Reading a minibinder interface on D,D-heptose 1,7-bisphosphate phosphatase

An arginine projects from a helix of the target, bacterial D,D-heptose 1,7-bisphosphate phosphatase, among loops bearing aromatic and charged side chains. We compare variants of a 67-residue helical minibinder at this site. Every structure and every change in binding is computed, and none is confirmed by measurement.

Target sequence: MPNNRFGNTMKKAVFFDRDGVLNHDSGYVYKIEDFKWIKGAKEAIKLFNDRDYLVFVVTNQSGIARGFYTEHELKSLHAYMQQELKSANAHIDEFVYCPHHPEATVAEFKQNCQCRKPQPGMLTYLLKKWKLNPQNCILIGDKKRDLDAAENAEIKGYLFNAITENYEQKQEIETDLCAFVKSKVFNQD

Starting binder sequence: VSAFERLTRRERRQLAELDDFAEEQLEAEGVSSEERGELRAMAAALSTAAPALIAEFSRRRDEILRR

Structure prediction before any mutation:
């Protein structure tokens, strides 16, 4: 077996963006009362769990850099998410977030970091920590920066759009994340 | 309670979308590194000031509508 810094592992992993993929993005979501799961999100996570994927969240959280909320508040929200998943017999293996911004108002978080997407630092950190081969990993995001971060880490990316407009009826249509995963990632119909 | 905390859910989304738009435009337009830095600084200043401005607008609007 080849021996390199990433290891030669059969372990599979999925990297989820949070806002707009796992939860509805109502803007700077850090409170439990503002958190709403995307349709099929918990089921998608369970599907990956059942398929022996490691499941990660990688999220830019510049609201911390702007002083809108704290790392503690964000960690509390992520603990709530994990508890909700536990009730559904699912889990996330690790949450990773970037609290930085080059123009941060909170001095501690003012920097040009390597973790803020489209930089791949959160992905490469997890690849190294969990000894994963990028070729066995995927990312699901809703923004170009997510796909660029995946590309920069040599991970295949999928673009998911949770909300689309029905112009004829002037209403929004919510797409099921689990159905998306079955169709696009696992090629199931 | 900060001006940010007084924002409605819709107002917070609009503020977040402003940040996302600026970042995406800067990357997608082939803007120089120096110009990206300048525009990023301006967008950050706007987003920092926006909560207080939105709160004042909403307060004044409500006063007018109570007449």
């Amino acid at each position: 077996m080849p021996n390199n810094r990433f290891g030669n592992t059969m372990k599979k992993a999925v990297f989820f963006d949070r806002d707009g993929v796992l939860n509805h993005d109502s803007g700077y979501v850090y409170k439990i009362e503002d958190f709403k799961w995307i349709k099929g999100a918990k089921e998608a996570i369970k599907l990956f769990n059942d398929r022996d994927y490691l499941v990660f969240v990688v999220t830019n959280q510049s609201g911390i850099a702007r002083g809108f909320y704290t790392e503690h508040e964000l960690k509390s929200l992520h603990a709530y998410m994990q508890q909700e998943l536990k009730s559904a017999n699912a889990h996330i293996d690790e949450f990773v977030y970037c609290p930085h911004h080059p123009e941060a108002t909170v001095a501690e978080f003012k920097q040009n970091c390597q973790c803020r997407k489209p930089q791949p630092g959160m992905l490469t950190y997890l690849l190294k920590k969990w000894k994963l081969n990028p070729q066995n990993c995927i990312l699901i995001g809703d923004k170009k920066r997510d796909l660029d971060a995946a590309e920069n880490a040599e991970i295949k990316g999928y673009l998911f759009n949770a909300i689309t407009e029905n112009y004829e009826q002037k209403q929004e249509i919510e797409t099921d994340l689990c159905a998306f995963v079955k169709s696009k990632v696992f090629n199931q119909d | 309670v900060s001006a940010f905390e007084r924002l409605t859910r819709r107002e917070r989304r609009q503020l977040a979308e402003l940040d996302d738009f600026a970042e995406e435009q800067l990357e997608a337009e082939g803007v120089s590194s120096e110009e990206r830095g300048e525009l990023r600084a301006m967008a950050a200043a706007l987003s920092t000031a926006a909560p207080a401005l939105i709160a004042e607008f909403s307060r004044r609007r409500d006063e007018i509508l109570r007449r």

At the start, that arginine, target R66, pairs with binder D19. Each candidate mutates the running best, initially the starting binder, and only predicted improvements carry forward.

The F4I, R12K variant is predicted to engage the target less strongly than the running best. Binder F4 ordinarily lies against target Y28, Y30 and F68, while binder R12 forms a salt bridge with target D34. The variant cannot be placed reliably. Losing the aromatic ring may matter, but the two mutations cannot be judged separately here.

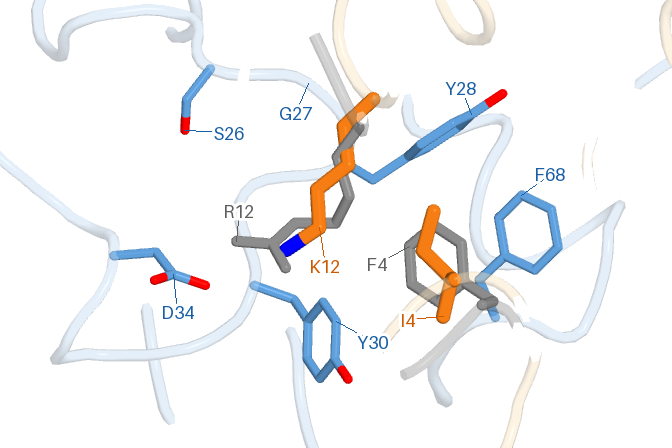
F4I and R12K, with old side chains gray, new ones orange, and target residues, including Y28, Y30, D34 and F68, blue. The close-ups each come from a single predicted structure, whose polar contacts are dashed; a bond that most other predictions lack is treated as absent in the text.

The R12P variant is expected to bind far worse. Its docking is uncertain, but proline lacks the backbone hydrogen a helix needs, so it probably distorts the binder's first helix besides removing the partner of target D34.

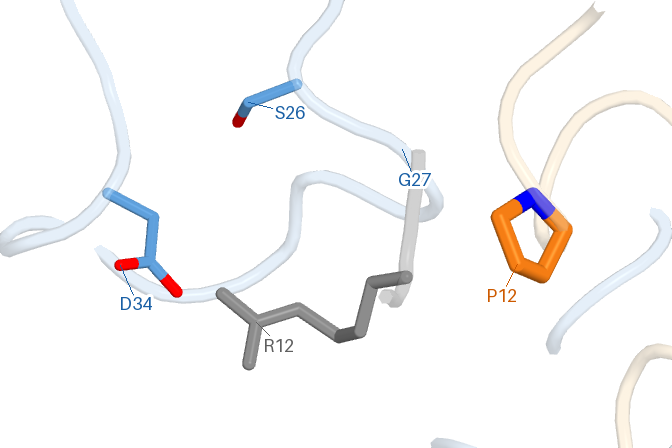
R12P laid onto the earlier pose, near target S26, G27 and D34.

Following A41R, the modelled complex is about equally stable. Alanine in the second helix grazes target E103, whereas arginine rests against it. Binder A44 gains a backbone hydrogen bond to target R66, but binder E23 loses its salt bridge to target R116, so the changes may cancel.

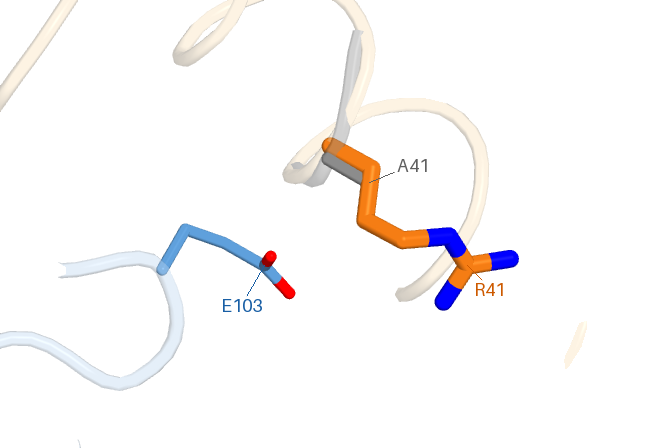
A41R beside target E103.

The way I see it, S47G is a large predicted gain for binding. Serine in the second helix only brushes target R66 and F68, and glycine does likewise, also skimming target T105. Removing the side chain may let the binder settle closer: binder A43 gains a backbone hydrogen bond to target R66, and binder D19 a hydrogen bond to target S62. Binder D20 escapes the like charge of target D25, though it loses its bridge to target K143. This becomes the running best.

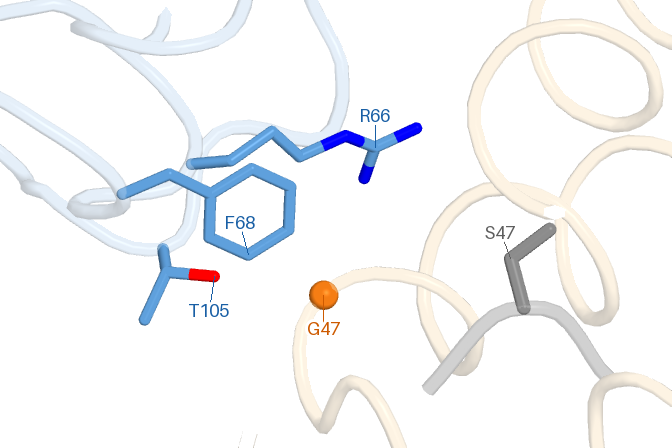
S47G near target R66, F68 and T105, with the old binder laid onto the new pose.

Here E23D with A43R lowers predicted binding. The shorter acid in the first helix loses target R116. The new arginine in the second helix bridges to target E103 but also approaches the positive R116. Either the lost pairing or the repulsion could be responsible.

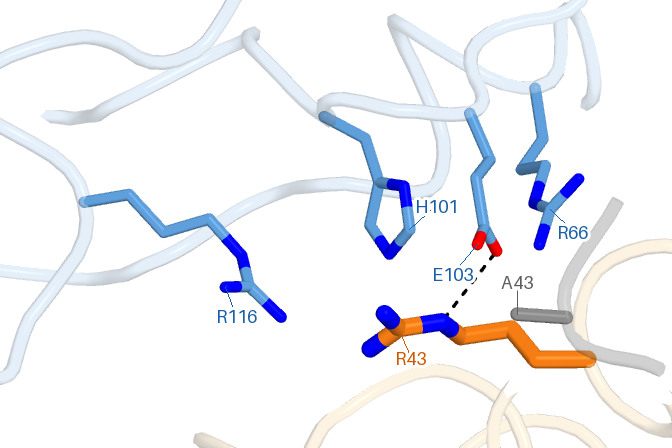
A43R among target R66, H101, E103 and R116.

The L15Y variant is computed to engage the target less strongly than the running best. Leucine in the first helix nestles against target Y28 and F68. Tyrosine keeps these and reaches target R66, so the contacts do not explain the loss; perhaps the larger, more polar side chain fits awkwardly.

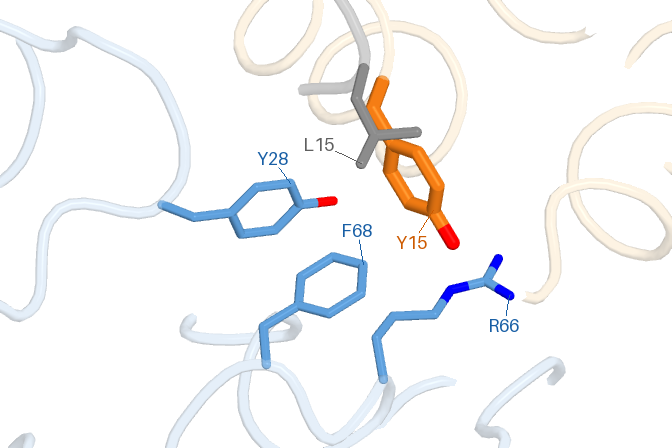
L15Y with target Y28, R66 and F68.

The D19E variant is predicted to bind better. This first-helix acid keeps its hydrogen bonds to target Y28 and S62 and its salt bridge to target R66, and now also pairs with target R116. Glutamate's extra methylene plausibly gives it an easier reach into this positive patch. D19E joins S47G in the running best.

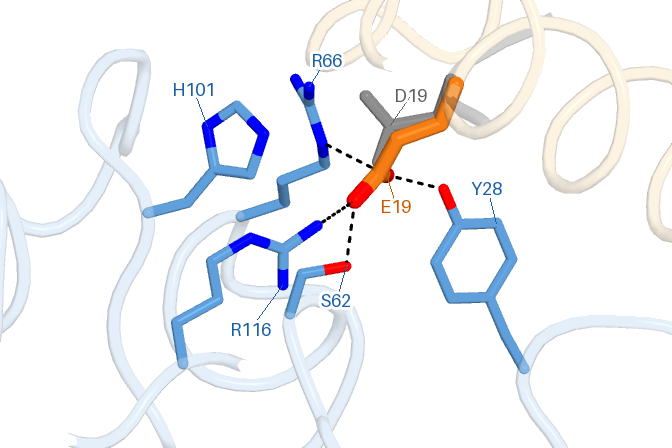
D19E with target Y28, S62, R66 and R116.

Following E23D and A43E, the modelled complex is more stable. Binder D23 holds the bridge to target R116 this time, while binder E19 gives up its own. Binder E43 retains the backbone bond to target R66, lies against target H101 and E103, and hydrogen bonds to that histidine. Binder L46 also settles against target R66. An acid seems suited to these arginine-rich surroundings, but the gain belongs to the pair, and both carry forward.

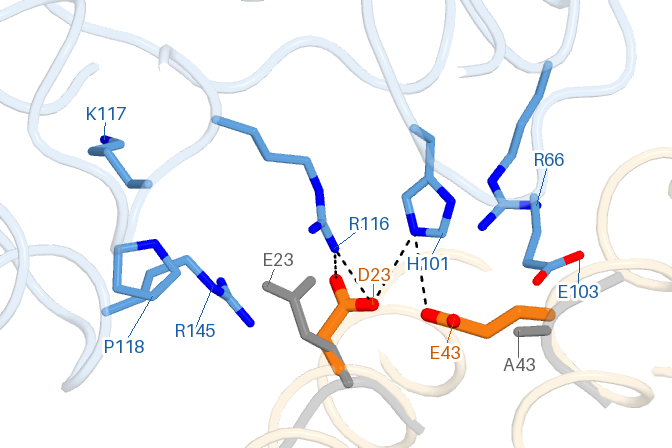
A43E and E23D with target R66, H101, E103 and R116.

As I read it, E24R is a large predicted loss for binding. The first-helix glutamate makes only glancing contact with target K143, and the variant has no dependable placement. Reversing the charge near target K143 and R145 may create repulsion.

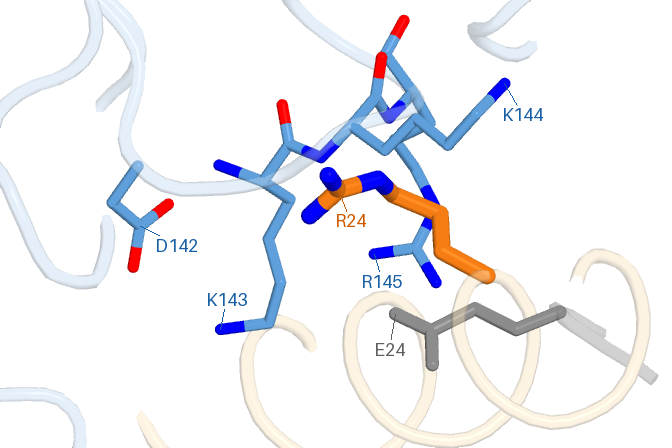
E24R laid onto the earlier pose, near target D142, K143, K144 and R145.

Here A16I keeps predicted binding steady. Alanine and isoleucine both sit against target G27 and Y28, suggesting that this first-helix position accepts extra bulk without rewarding it.

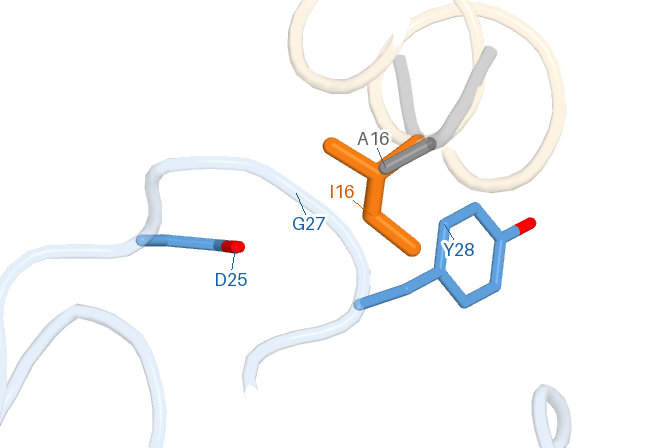
A16I near target D25, G27 and Y28.

The A16S variant is expected to engage the target about as strongly as the running best. Serine also meets target G27 and Y28, and binder R12 now leans on that tyrosine. A small polar group seems tolerable too, and alanine stays.

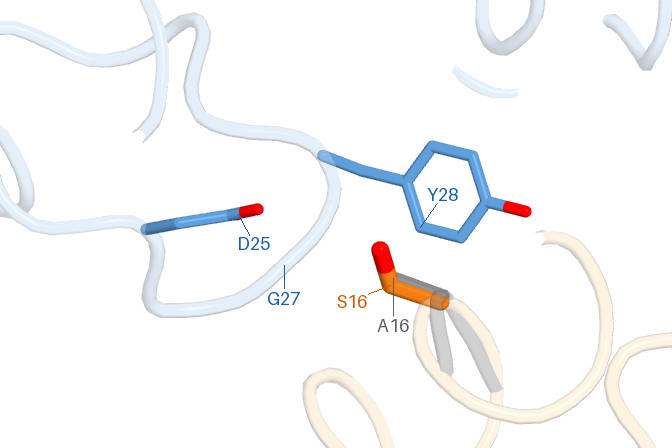
A16S near target D25, G27 and Y28.

The G47Y variant is predicted to bind far worse. Where glycine hardly meets the target, tyrosine presses against target R66, E103, A104 and T105 and hydrogen bonds to target H101 and the nearby loop backbone. Binder L46, however, loses target R66. The ring probably obstructs the helix's close approach, a reminder that added contacts need not mean a better fit.

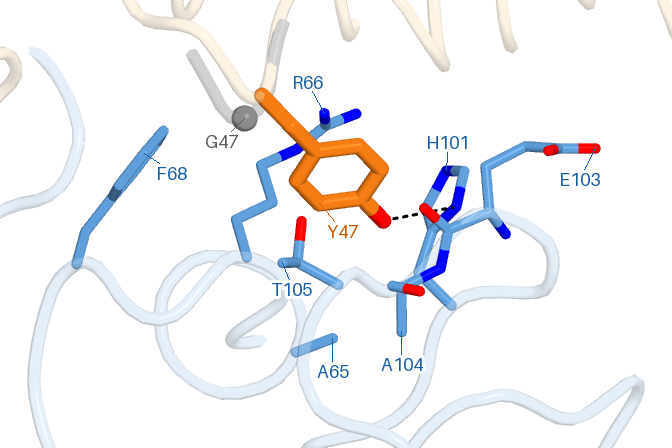
G47Y among target R66, H101, E103, A104 and T105.

Following E43R, the computed complex is far less stable. Arginine gains a salt bridge to target E103, but loses the hydrogen bonds to target H101 and R66 and puts positive charge beside the latter. Binder D23 also loses target R116. This single mutation suggests that complementing the target's arginines matters more here than pairing with its glutamate.

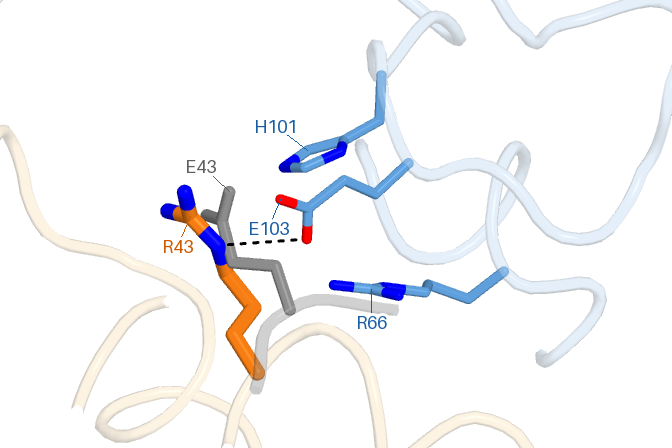
E43R with target R66, H101 and E103.

To my eye, F4L with E27Q is a predicted loss for binding. Leucine in the binder's opening loop still meets target Y28, Y30 and F68, and glutamine in the first helix still meets target P118. New contacts even appear, including a bridge from binder E5 to target K31. The contacts leave the loss unexplained, and neither mutation can be singled out.

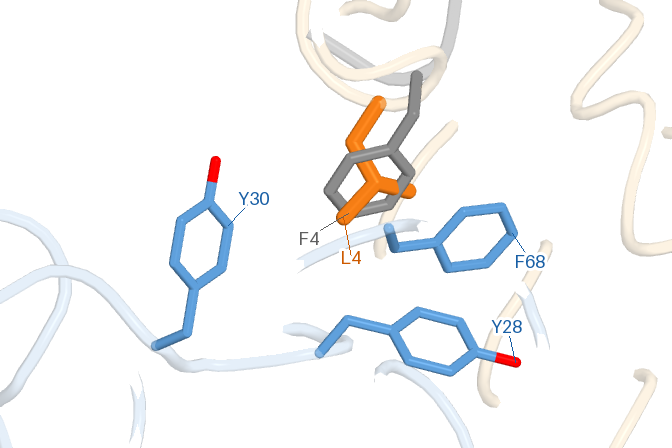
F4L against target Y28, Y30 and F68.

Here A49E sharply lowers predicted binding. Alanine, in a binder loop, lightly touches target F68, whereas glutamate finds no lasting partner. Although binder E43 gains a bridge to target R66, an unpaired charge near an aromatic surface may be costly, or the loop may shift.

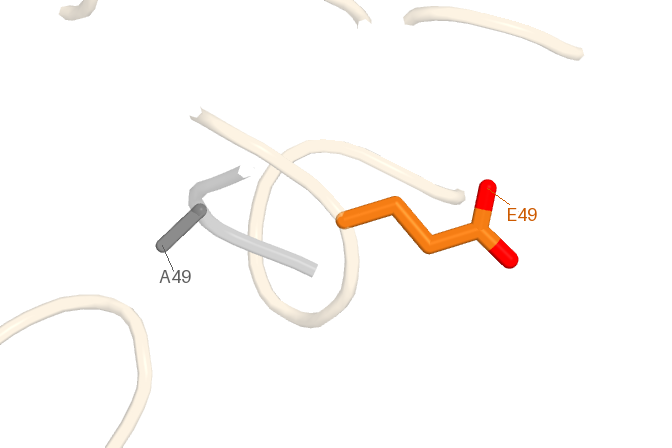
A49E, with the old binder laid onto the new pose and no target residue close enough to draw.

The R12I variant is modelled as engaging the target about as strongly as the running best. It trades the salt bridge to target D34 for packing against target G27 and Y28. The bridge thus looks replaceable, which supports blaming the backbone for proline's effect.

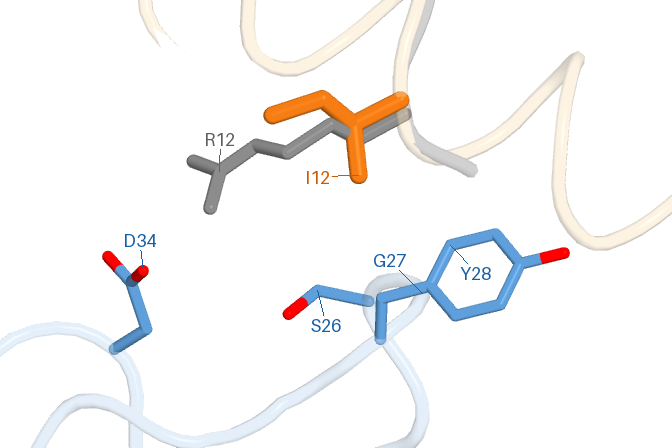
R12I near target G27, Y28 and D34.

The R9E variant is expected to bind about as well. Either side chain merely skims target S26 from the first helix, so charge appears to matter little at this edge.

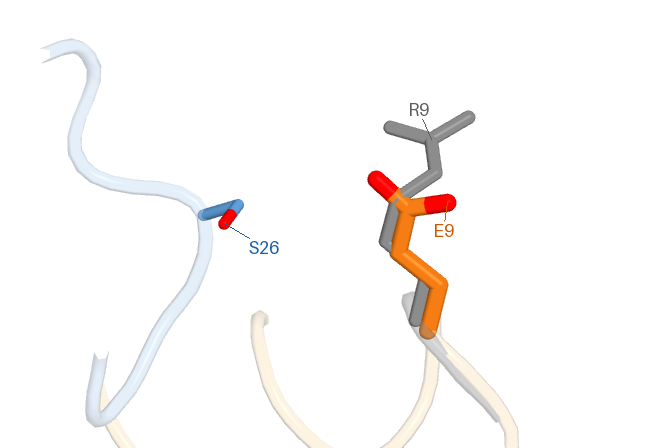
R9E beside target S26.

The best design overall carries D19E, E23D, A43E and S47G, and is predicted to bind far better than the start, with a confidently modelled interface.

Final binder sequence: VSAFERLTRRERRQLAELEDFADEQLEAEGVSSEERGELRAMEAALGTAAPALIAEFSRRRDEILRR

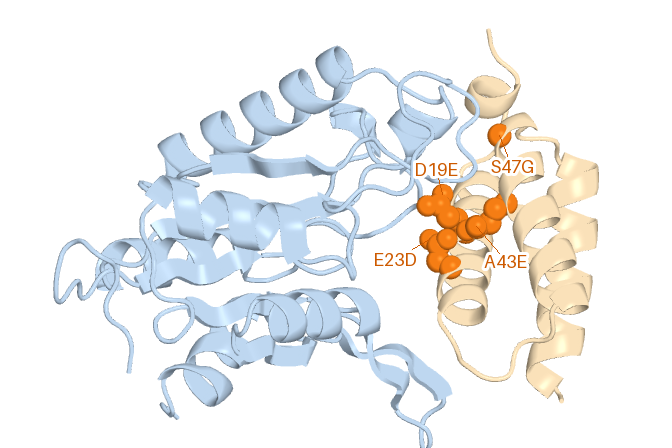
The final complex, with the target pale blue, the binder pale orange, and side chains that differ from the start as orange spheres.

The predictions favor acids facing this target's arginines and their neighbors: binder E19 at target R66, Y28 and S62, binder D23 at target R116, and binder E43 at target H101, with a backbone bond to target R66. They strongly favor glycine at binder position 47, apparently for close approach. Against the target's aromatic patch they favor keeping binder L15 and probably F4, which is changed only alongside other mutations. Binder positions 9, 12, 16 and 41 allow some variety. In the binder, the predictions argue against proline at 12, tyrosine at 15 or 47, arginine at 24 or 43, and glutamate at 49.